Researcher: How does an antibody grip a surface where charged and polar side chains surround a few greasy ones, and where exposed backbone needs hydrogen-bond partners? That is the problem at this site on a NifB/NifX family molybdenum-iron cluster-binding protein from Clostridiaceae.

The target sequence is: MKIAISVLEKGMDGMMDARFARCLYFAIVDTQKNQCEWIENQGTAALNGGSVVSAQQVISQGVEVLITGFVGPHAMKVLETANVKVYRGKGGTIEDEVTLYEEGKLEILQAAIQGSQCSFHE

The starting antibody Fv is: VH: QVQLVQSGAEVKKPGSSVKVSCKASGGTFSTYAISWVRQAPGQGLEWMGGITPKYGTANYAQKFQGRVTITADESTSTAYMELSSLRSEDTAVYYCARQLSKVFRYTLGVWGKGTTVTVSS VL: QSVLTQPPSVSAAPGQKVTISCSGSSSNIGLYLVSWYQQLPGTAPKLLIYDNNKRPSGIPDRFSGSKSGTSATLGITGLQTGDEADYYCGTVDSSRGPSVVFGGGTKLTVL

Modelled complex:
Amino acid sequence: MKIAISVLEKGMDGMMDARFARCLYFAIVDTQKNQCEWIENQGTAALNGGSVVSAQQVISQGVEVLITGFVGPHAMKVLETANVKVYRGKGGTIEDEVTLYEEGKLEILQAAIQGSQCSFHE
Amino acid sequence: QVQLVQSGAEVKKPGSSVKVSCKASGGTFSTYAISWVRQAPGQGLEWMGGITPKYGTANYAQKFQGRVTITADESTSTAYMELSSLRSEDTAVYYCARQLSKVFRYTLGVWGKGTTVTVSS
Amino acid sequence: QSVLTQPPSVSAAPGQKVTISCSGSSSNIGLYLVSWYQQLPGTAPKLLIYDNNKRPSGIPDRFSGSKSGTSATLGITGLQTGDEADYYCGTVDSSRGPSVVFGGGTKLTVL
């Protein structure tokens, strides 16, 4: 399967970035091929709808799973429509996050509720 | 502890094929990648490809794409490497090695003793 | 011809220290974790260092590894005659899709 992880930097030493739409890179992990590659998040350069651009970019990689910390309601709807399962990571390395996912230790992220709260949304 | 036991030495003619076996014992087989690495006389190590037995999909080094087939049989805990269209340059020791952990890390933690394949006319 | 460059040989006296370099690029050492292998004469390679700087169980702490940028270094202190071997760095290179690559090897002589 393919897993996308929002990360702070390129490389296997990179840590997860909790911010889906504003991370610099996505790590694309193929667990069947035992491979990892990185793509630059195009959503950060978008003038409008950057989080939807990020979601479309991740979907274009053929991922089934996204590991991140926070996803806004617009991007979440796009990901859910494409049958991408979204999990809350623990902020570790790429290997840590994949291991936690495979052990069933990550919680599913729910879609954000419009008009509610939390200063760290989006 | 995992041990890897390889099949015996082989002498082959140019144009033929060779199939080397690598049997794992004393540990988990299905979830750890097995790599094949060769070493020609007096030369360095050269990765040929690998497989995670659970998934059955092999990855190949570009140099060997089209000539090498890597497979795994979970019922016997055995990985195989078959190299076709043999040439004298394929004379080497062929190692199998198991990756150290389950997660995408090509760190080869356990090595077989090697299988000598000699290709001569 | 390897994408990872190692010196062909190094030497030092027993009890001394030696380092072995491994020079790569942003498509390999710059992105992926480095391992080191020891190959004693007539034997299979053995894992010596993994994840840039970690030792498997049974490897003494006189063996060390480090990584900086696109280069890695193996350090060996308290050299012993039993350390005479070929040493290889290894990692993943992604320049033509991810695959495992090794350095050309370094022959250590203990004089």

Modeller: The structures and outcomes here are all computed, and no experiment confirms them. Numbering runs sequentially along each chain. Heavy-chain CDR-H3 meets a target helix bearing E95 and V98 and the neighboring strand at N34. Light-chain CDR-L1 lies against the target's K10 to D13 loop and W38.

Researcher: What does light-chain L33→H do to the starting design?

Modeller: It is predicted to weaken binding greatly. The leucine, in CDR-L1, rests against target M12. The mutant has no reliable pose, so the contacts cannot explain the loss.

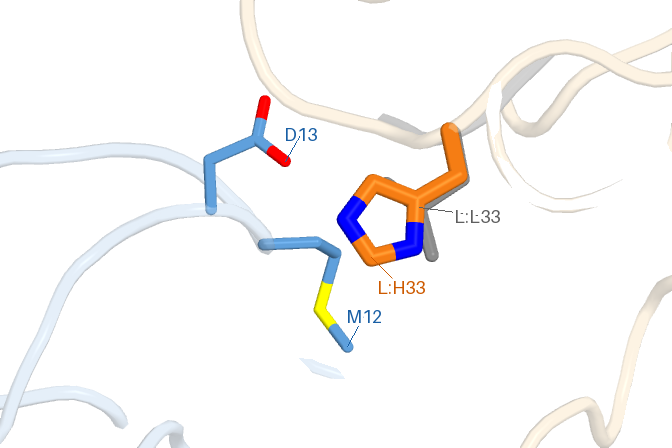
Light-chain L33→H beside target M12 and D13, with the old side chain gray, the new one orange and target residues blue. Here and below, any dashes link polar atoms that lie close in one sampled model; the description keeps to bonds found in a majority of the models.

Researcher: What about heavy-chain F104→D with light-chain P98→H?

Modeller: The calculation strongly disfavors the pair, and no dependable complex emerges. In the parent, heavy-chain F104 of CDR-H3 lies against target V29, N34 and V98, while light-chain P98 of CDR-L3 touches target Q35 and E37. Burying a carboxylate beside valines is probably costly, but either mutation could be responsible.

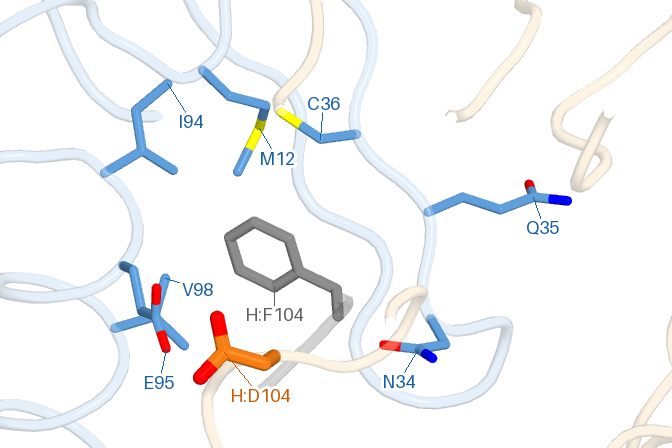
Heavy-chain F104→D with target N34, E95 and V98.

Researcher: And heavy-chain V103→K?

Modeller: This mutant is expected to be a much weaker binder. The CDR-H3 valine sits against E95 and V98 of the target helix, and with lysine the placement becomes uncertain. Despite the nearby glutamate, the position may need a nonpolar group to cover target V98.

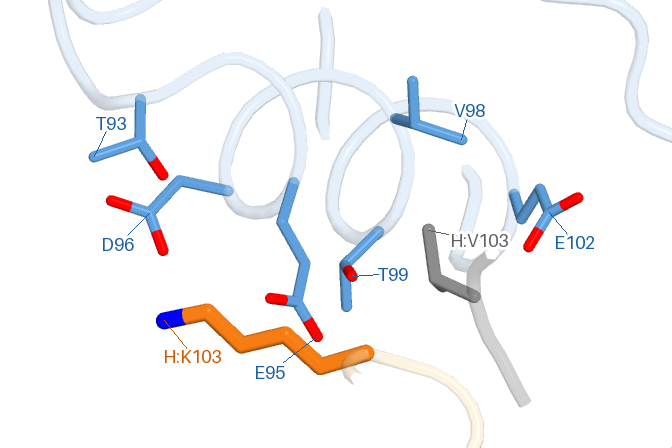
Heavy-chain V103→K near target E95, V98 and E102.

Researcher: How does light-chain L31→F fare?

Modeller: It is predicted to bind far more weakly. This CDR-L1 leucine nestles against target K10, G11 and W38, and its backbone hydrogen-bonds to that of target M12. A rigid ring may fit that space poorly, though there is no trustworthy pose to show it.

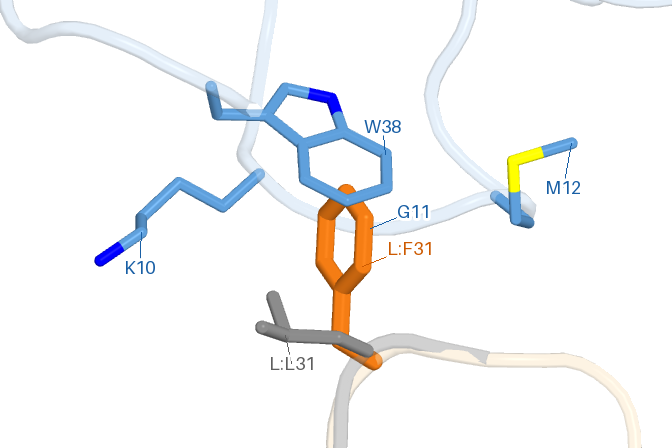
Light-chain L31→F among target K10, G11, M12 and W38.

Researcher: Suppose light-chain L31→I and L33→I come together.

Modeller: They are predicted to impair binding severely, leaving no settled pose. Isoleucine is as greasy as leucine but branches closer to the backbone, which might disturb how CDR-L1 meets target M12 and W38. The two effects cannot be separated.

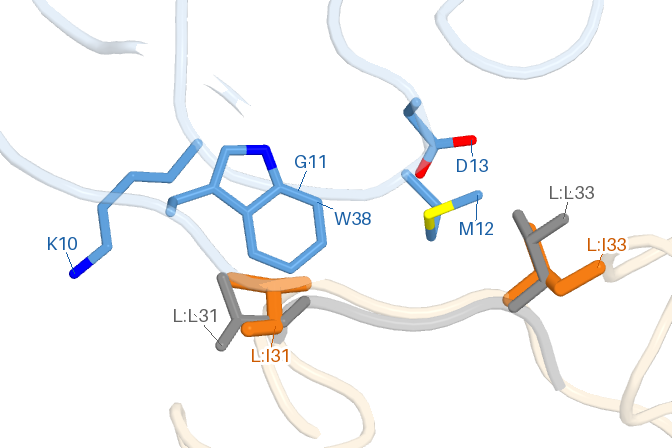
Light-chain L31→I and L33→I with target K10, M12, D13 and W38.

Researcher: What happens with heavy-chain R105→G and Y106→I?

Modeller: Predicted binding is about unchanged, so the parent stays. In CDR-H3, the arginine forms a salt bridge with target E95, and the tyrosine touches target N34 and hydrogen-bonds to the backbone of target K33. Neither replacement keeps a steady contact, and heavy-chain Q99 loses its hydrogen bond to target N34. These polar links seem dispensable here, perhaps because water competes for the same groups.

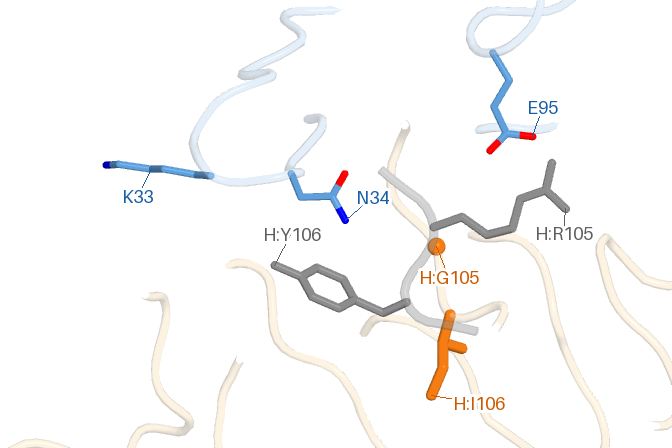
Heavy-chain R105→G and Y106→I near target K33, N34 and E95.

Researcher: And heavy-chain F104→G alone?

Modeller: It is heavily disfavored by the calculation, with no convincing pose. Glycine could still make the backbone hydrogen bond to target N34, but it cannot fill the space against target V29 and V98. I infer that the ring anchors the loop, though glycine's flexibility may also hurt.

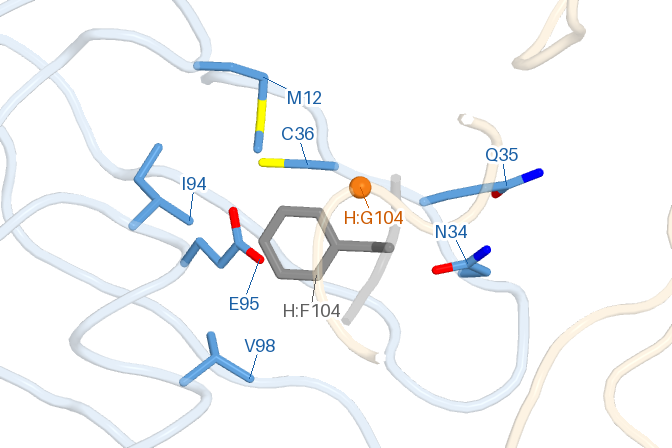
Heavy-chain F104→G with target N34, E95 and V98.

Researcher: What does heavy-chain V103→I give?

Modeller: The calculation finds little difference, and valine stays. Isoleucine keeps the contact with target V98 and gives up the one with target E95, which fits the idea that nonpolar cover for that valine matters more.

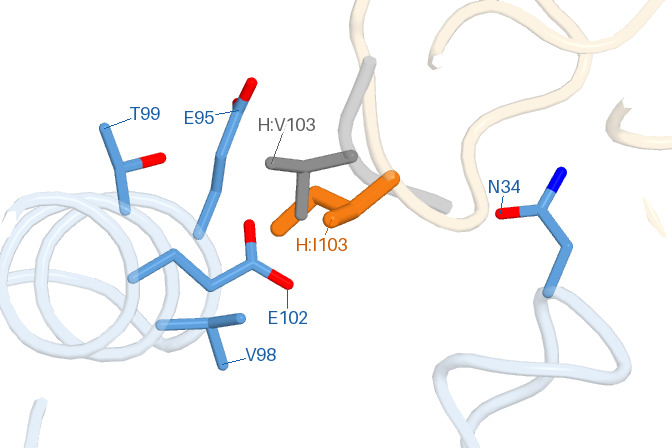
Heavy-chain V103→I beside target E95 and V98.

Researcher: What about heavy-chain Y55→R with light-chain L31→A?

Modeller: A far weaker binder is expected, and its pose is unresolved. The CDR-H2 tyrosine normally leans on target T31 and Q32, while alanine removes most of the side chain that reaches target K10 and W38. That lost packing is a plausible cause, but the arginine may contribute.

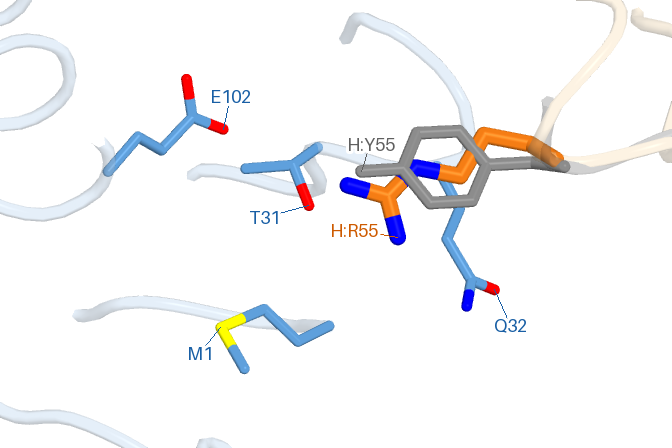
Heavy-chain Y55→R near target T31, Q32 and E102.

Researcher: And light-chain P98→R?

Modeller: It is predicted to weaken binding. Arginine keeps proline's contacts with target Q35 and E37, adding a salt bridge to that glutamate and a hydrogen bond to the backbone of target C36. However, light-chain Y32 loses its own bond to that backbone, and heavy-chain N59 stops packing against target K33. The new bonds seem to come at the expense of existing contacts.

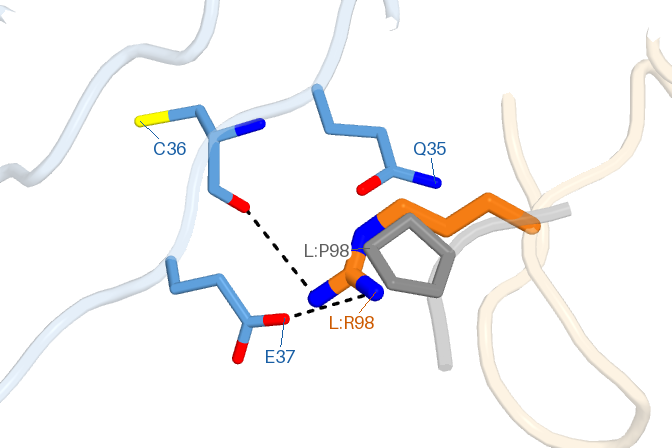
Light-chain P98→R against target Q35, C36 and E37.

Researcher: How do heavy-chain S101→G and V103→F fare together?

Modeller: They are predicted to strengthen binding, and this mutant becomes the parent. Where valine meets target E95 and V98, phenylalanine spreads across target T31, V98 and E102. Heavy-chain position 101, also in CDR-H3, only grazes target E95 as either serine or glycine. The ring may cover the helix better and glycine may let the loop adjust, but neither is tested alone.

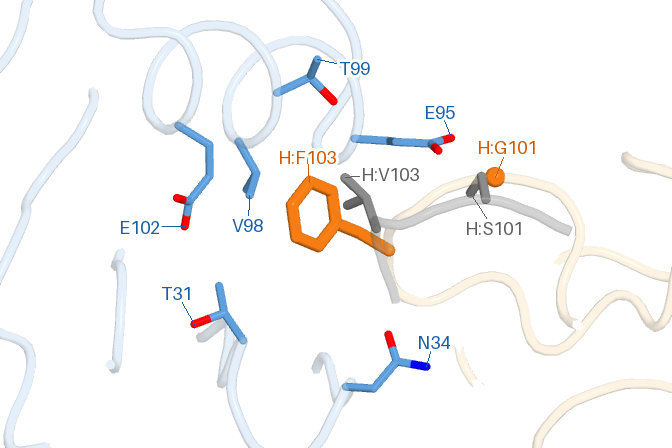
Heavy-chain V103→F and S101→G with target T31, E95, V98 and E102.

Researcher: What does light-chain L31→Y do to this parent?

Modeller: The mutant is expected to bind more weakly. Tyrosine keeps the backbone bond to target M12 and the contact with target K10, but touches target G11 in place of W38. The salt bridge from light-chain framework K67 to target D13 also disappears, suggesting that the ring shifts the light chain.

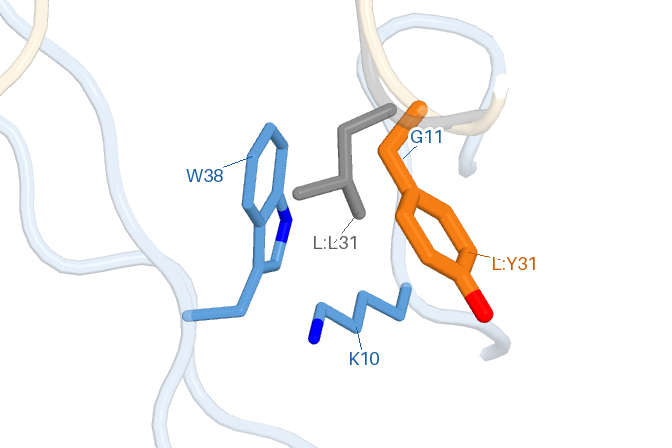
Light-chain L31→Y with target K10, G11 and W38.

Researcher: And light-chain L33→H on this background?

Modeller: Here it is predicted to improve binding, and it is carried forward. Histidine still lies against target M12 and adds a hydrogen bond to target D13, which leucine's side chain cannot make. The same mutation is strongly disfavored in the starting design, so its effect depends on the heavy-chain changes. Perhaps they steady the complex enough for this bond to count, which is also a reason to read the early lost poses cautiously.

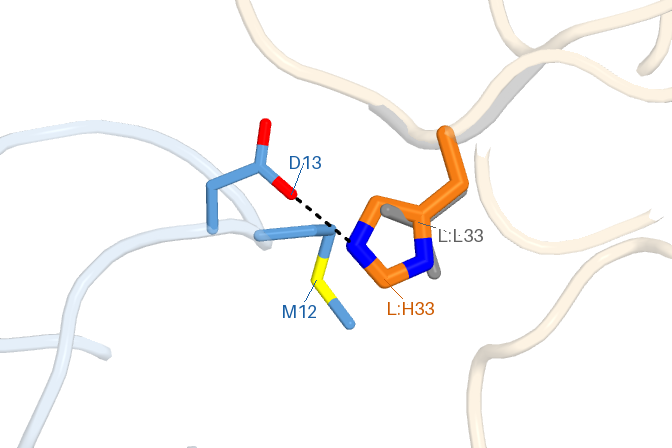
Light-chain L33→H beside target M12 and D13.

Researcher: What about heavy-chain Y55→H with F103→L?

Modeller: Expected binding stays roughly level, and the parent is kept. Histidine holds target Q32 but loses T31. Leucine touches only target V98, whereas the parent's phenylalanine also reaches T99 and E102. Light-chain Y32 gains a contact with target M12, which may compensate. In this combination, at least, heavy-chain position 103 does not need a ring.

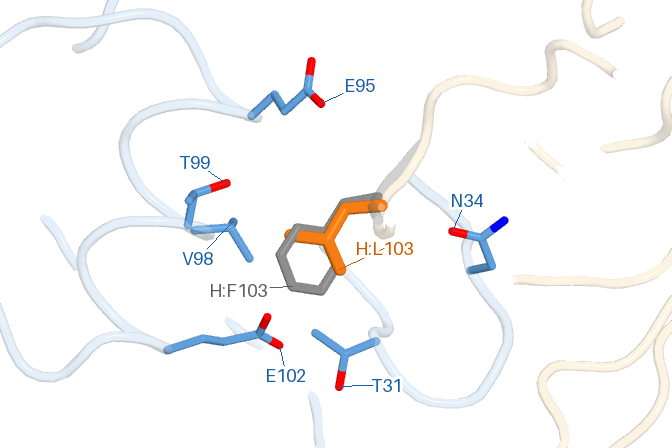
Heavy-chain F103→L near target V98, T99 and E102.

Researcher: And light-chain L31→M?

Modeller: The calculation disfavors it. Methionine touches target K10 and W38 and keeps the backbone bond to target M12, just as leucine does, so the contacts offer no explanation. A more flexible, unbranched chain may simply fit less snugly.

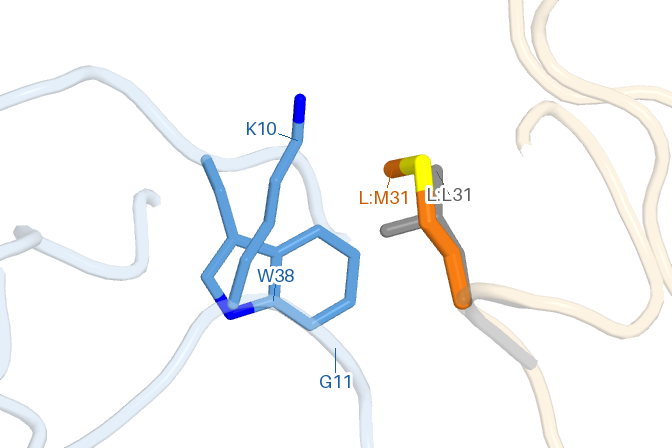
Light-chain L31→M with target K10, G11 and W38.

Researcher: What does heavy-chain Y55→K do?

Modeller: It makes no clear difference to predicted binding, so tyrosine stays. Lysine keeps the contact with target Q32 and trades packing on target T31 for a salt bridge to target E102, apparently an even exchange.

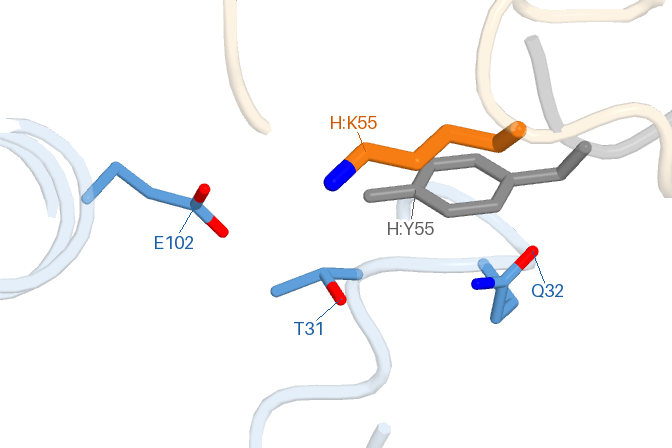
Heavy-chain Y55→K near target T31, Q32 and E102.

Researcher: Which design is best overall?

Modeller: The one carrying heavy-chain S101→G and V103→F with light-chain L33→H. It has a confidently modelled interface and is predicted to bind far more tightly than the starting design.

Its sequence is: VH: QVQLVQSGAEVKKPGSSVKVSCKASGGTFSTYAISWVRQAPGQGLEWMGGITPKYGTANYAQKFQGRVTITADESTSTAYMELSSLRSEDTAVYYCARQLGKFFRYTLGVWGKGTTVTVSS VL: QSVLTQPPSVSAAPGQKVTISCSGSSSNIGLYHVSWYQQLPGTAPKLLIYDNNKRPSGIPDRFSGSKSGTSATLGITGLQTGDEADYYCGTVDSSRGPSVVFGGGTKLTVL

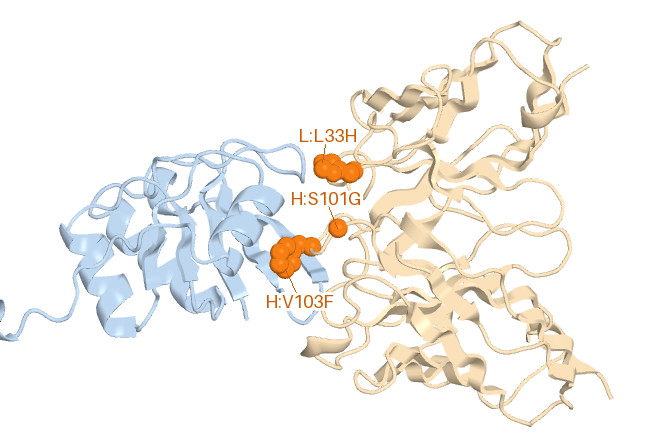
The final complex, with the target pale blue, the binder pale orange and side chains that differ from the start as orange spheres.

Researcher: So what does this target want from a binder?

Modeller: The predictions favor two well-fitted patches. In the heavy chain, they favor phenylalanine at 104 against target V29, N34 and V98, and a nonpolar side chain at 103 over target V98, with phenylalanine there and glycine at 101 as the retained pair. In the light chain, they favor leucine at 31 against target K10 and W38. Once the heavy-chain pair is present, they also favor histidine at light-chain 33, touching target M12 and bonding to target D13, which light-chain N52 and K67 engage too.

Heavy-chain positions 55, 105 and 106 appear more forgiving. The calculations argue against stripping the ring from heavy-chain 104, putting lysine at heavy-chain 103, reshaping light-chain L31 or swapping light-chain P98 for arginine. Neither added salt bridge brings a predicted gain, so a new polar bond looks most useful when it preserves the contacts around it.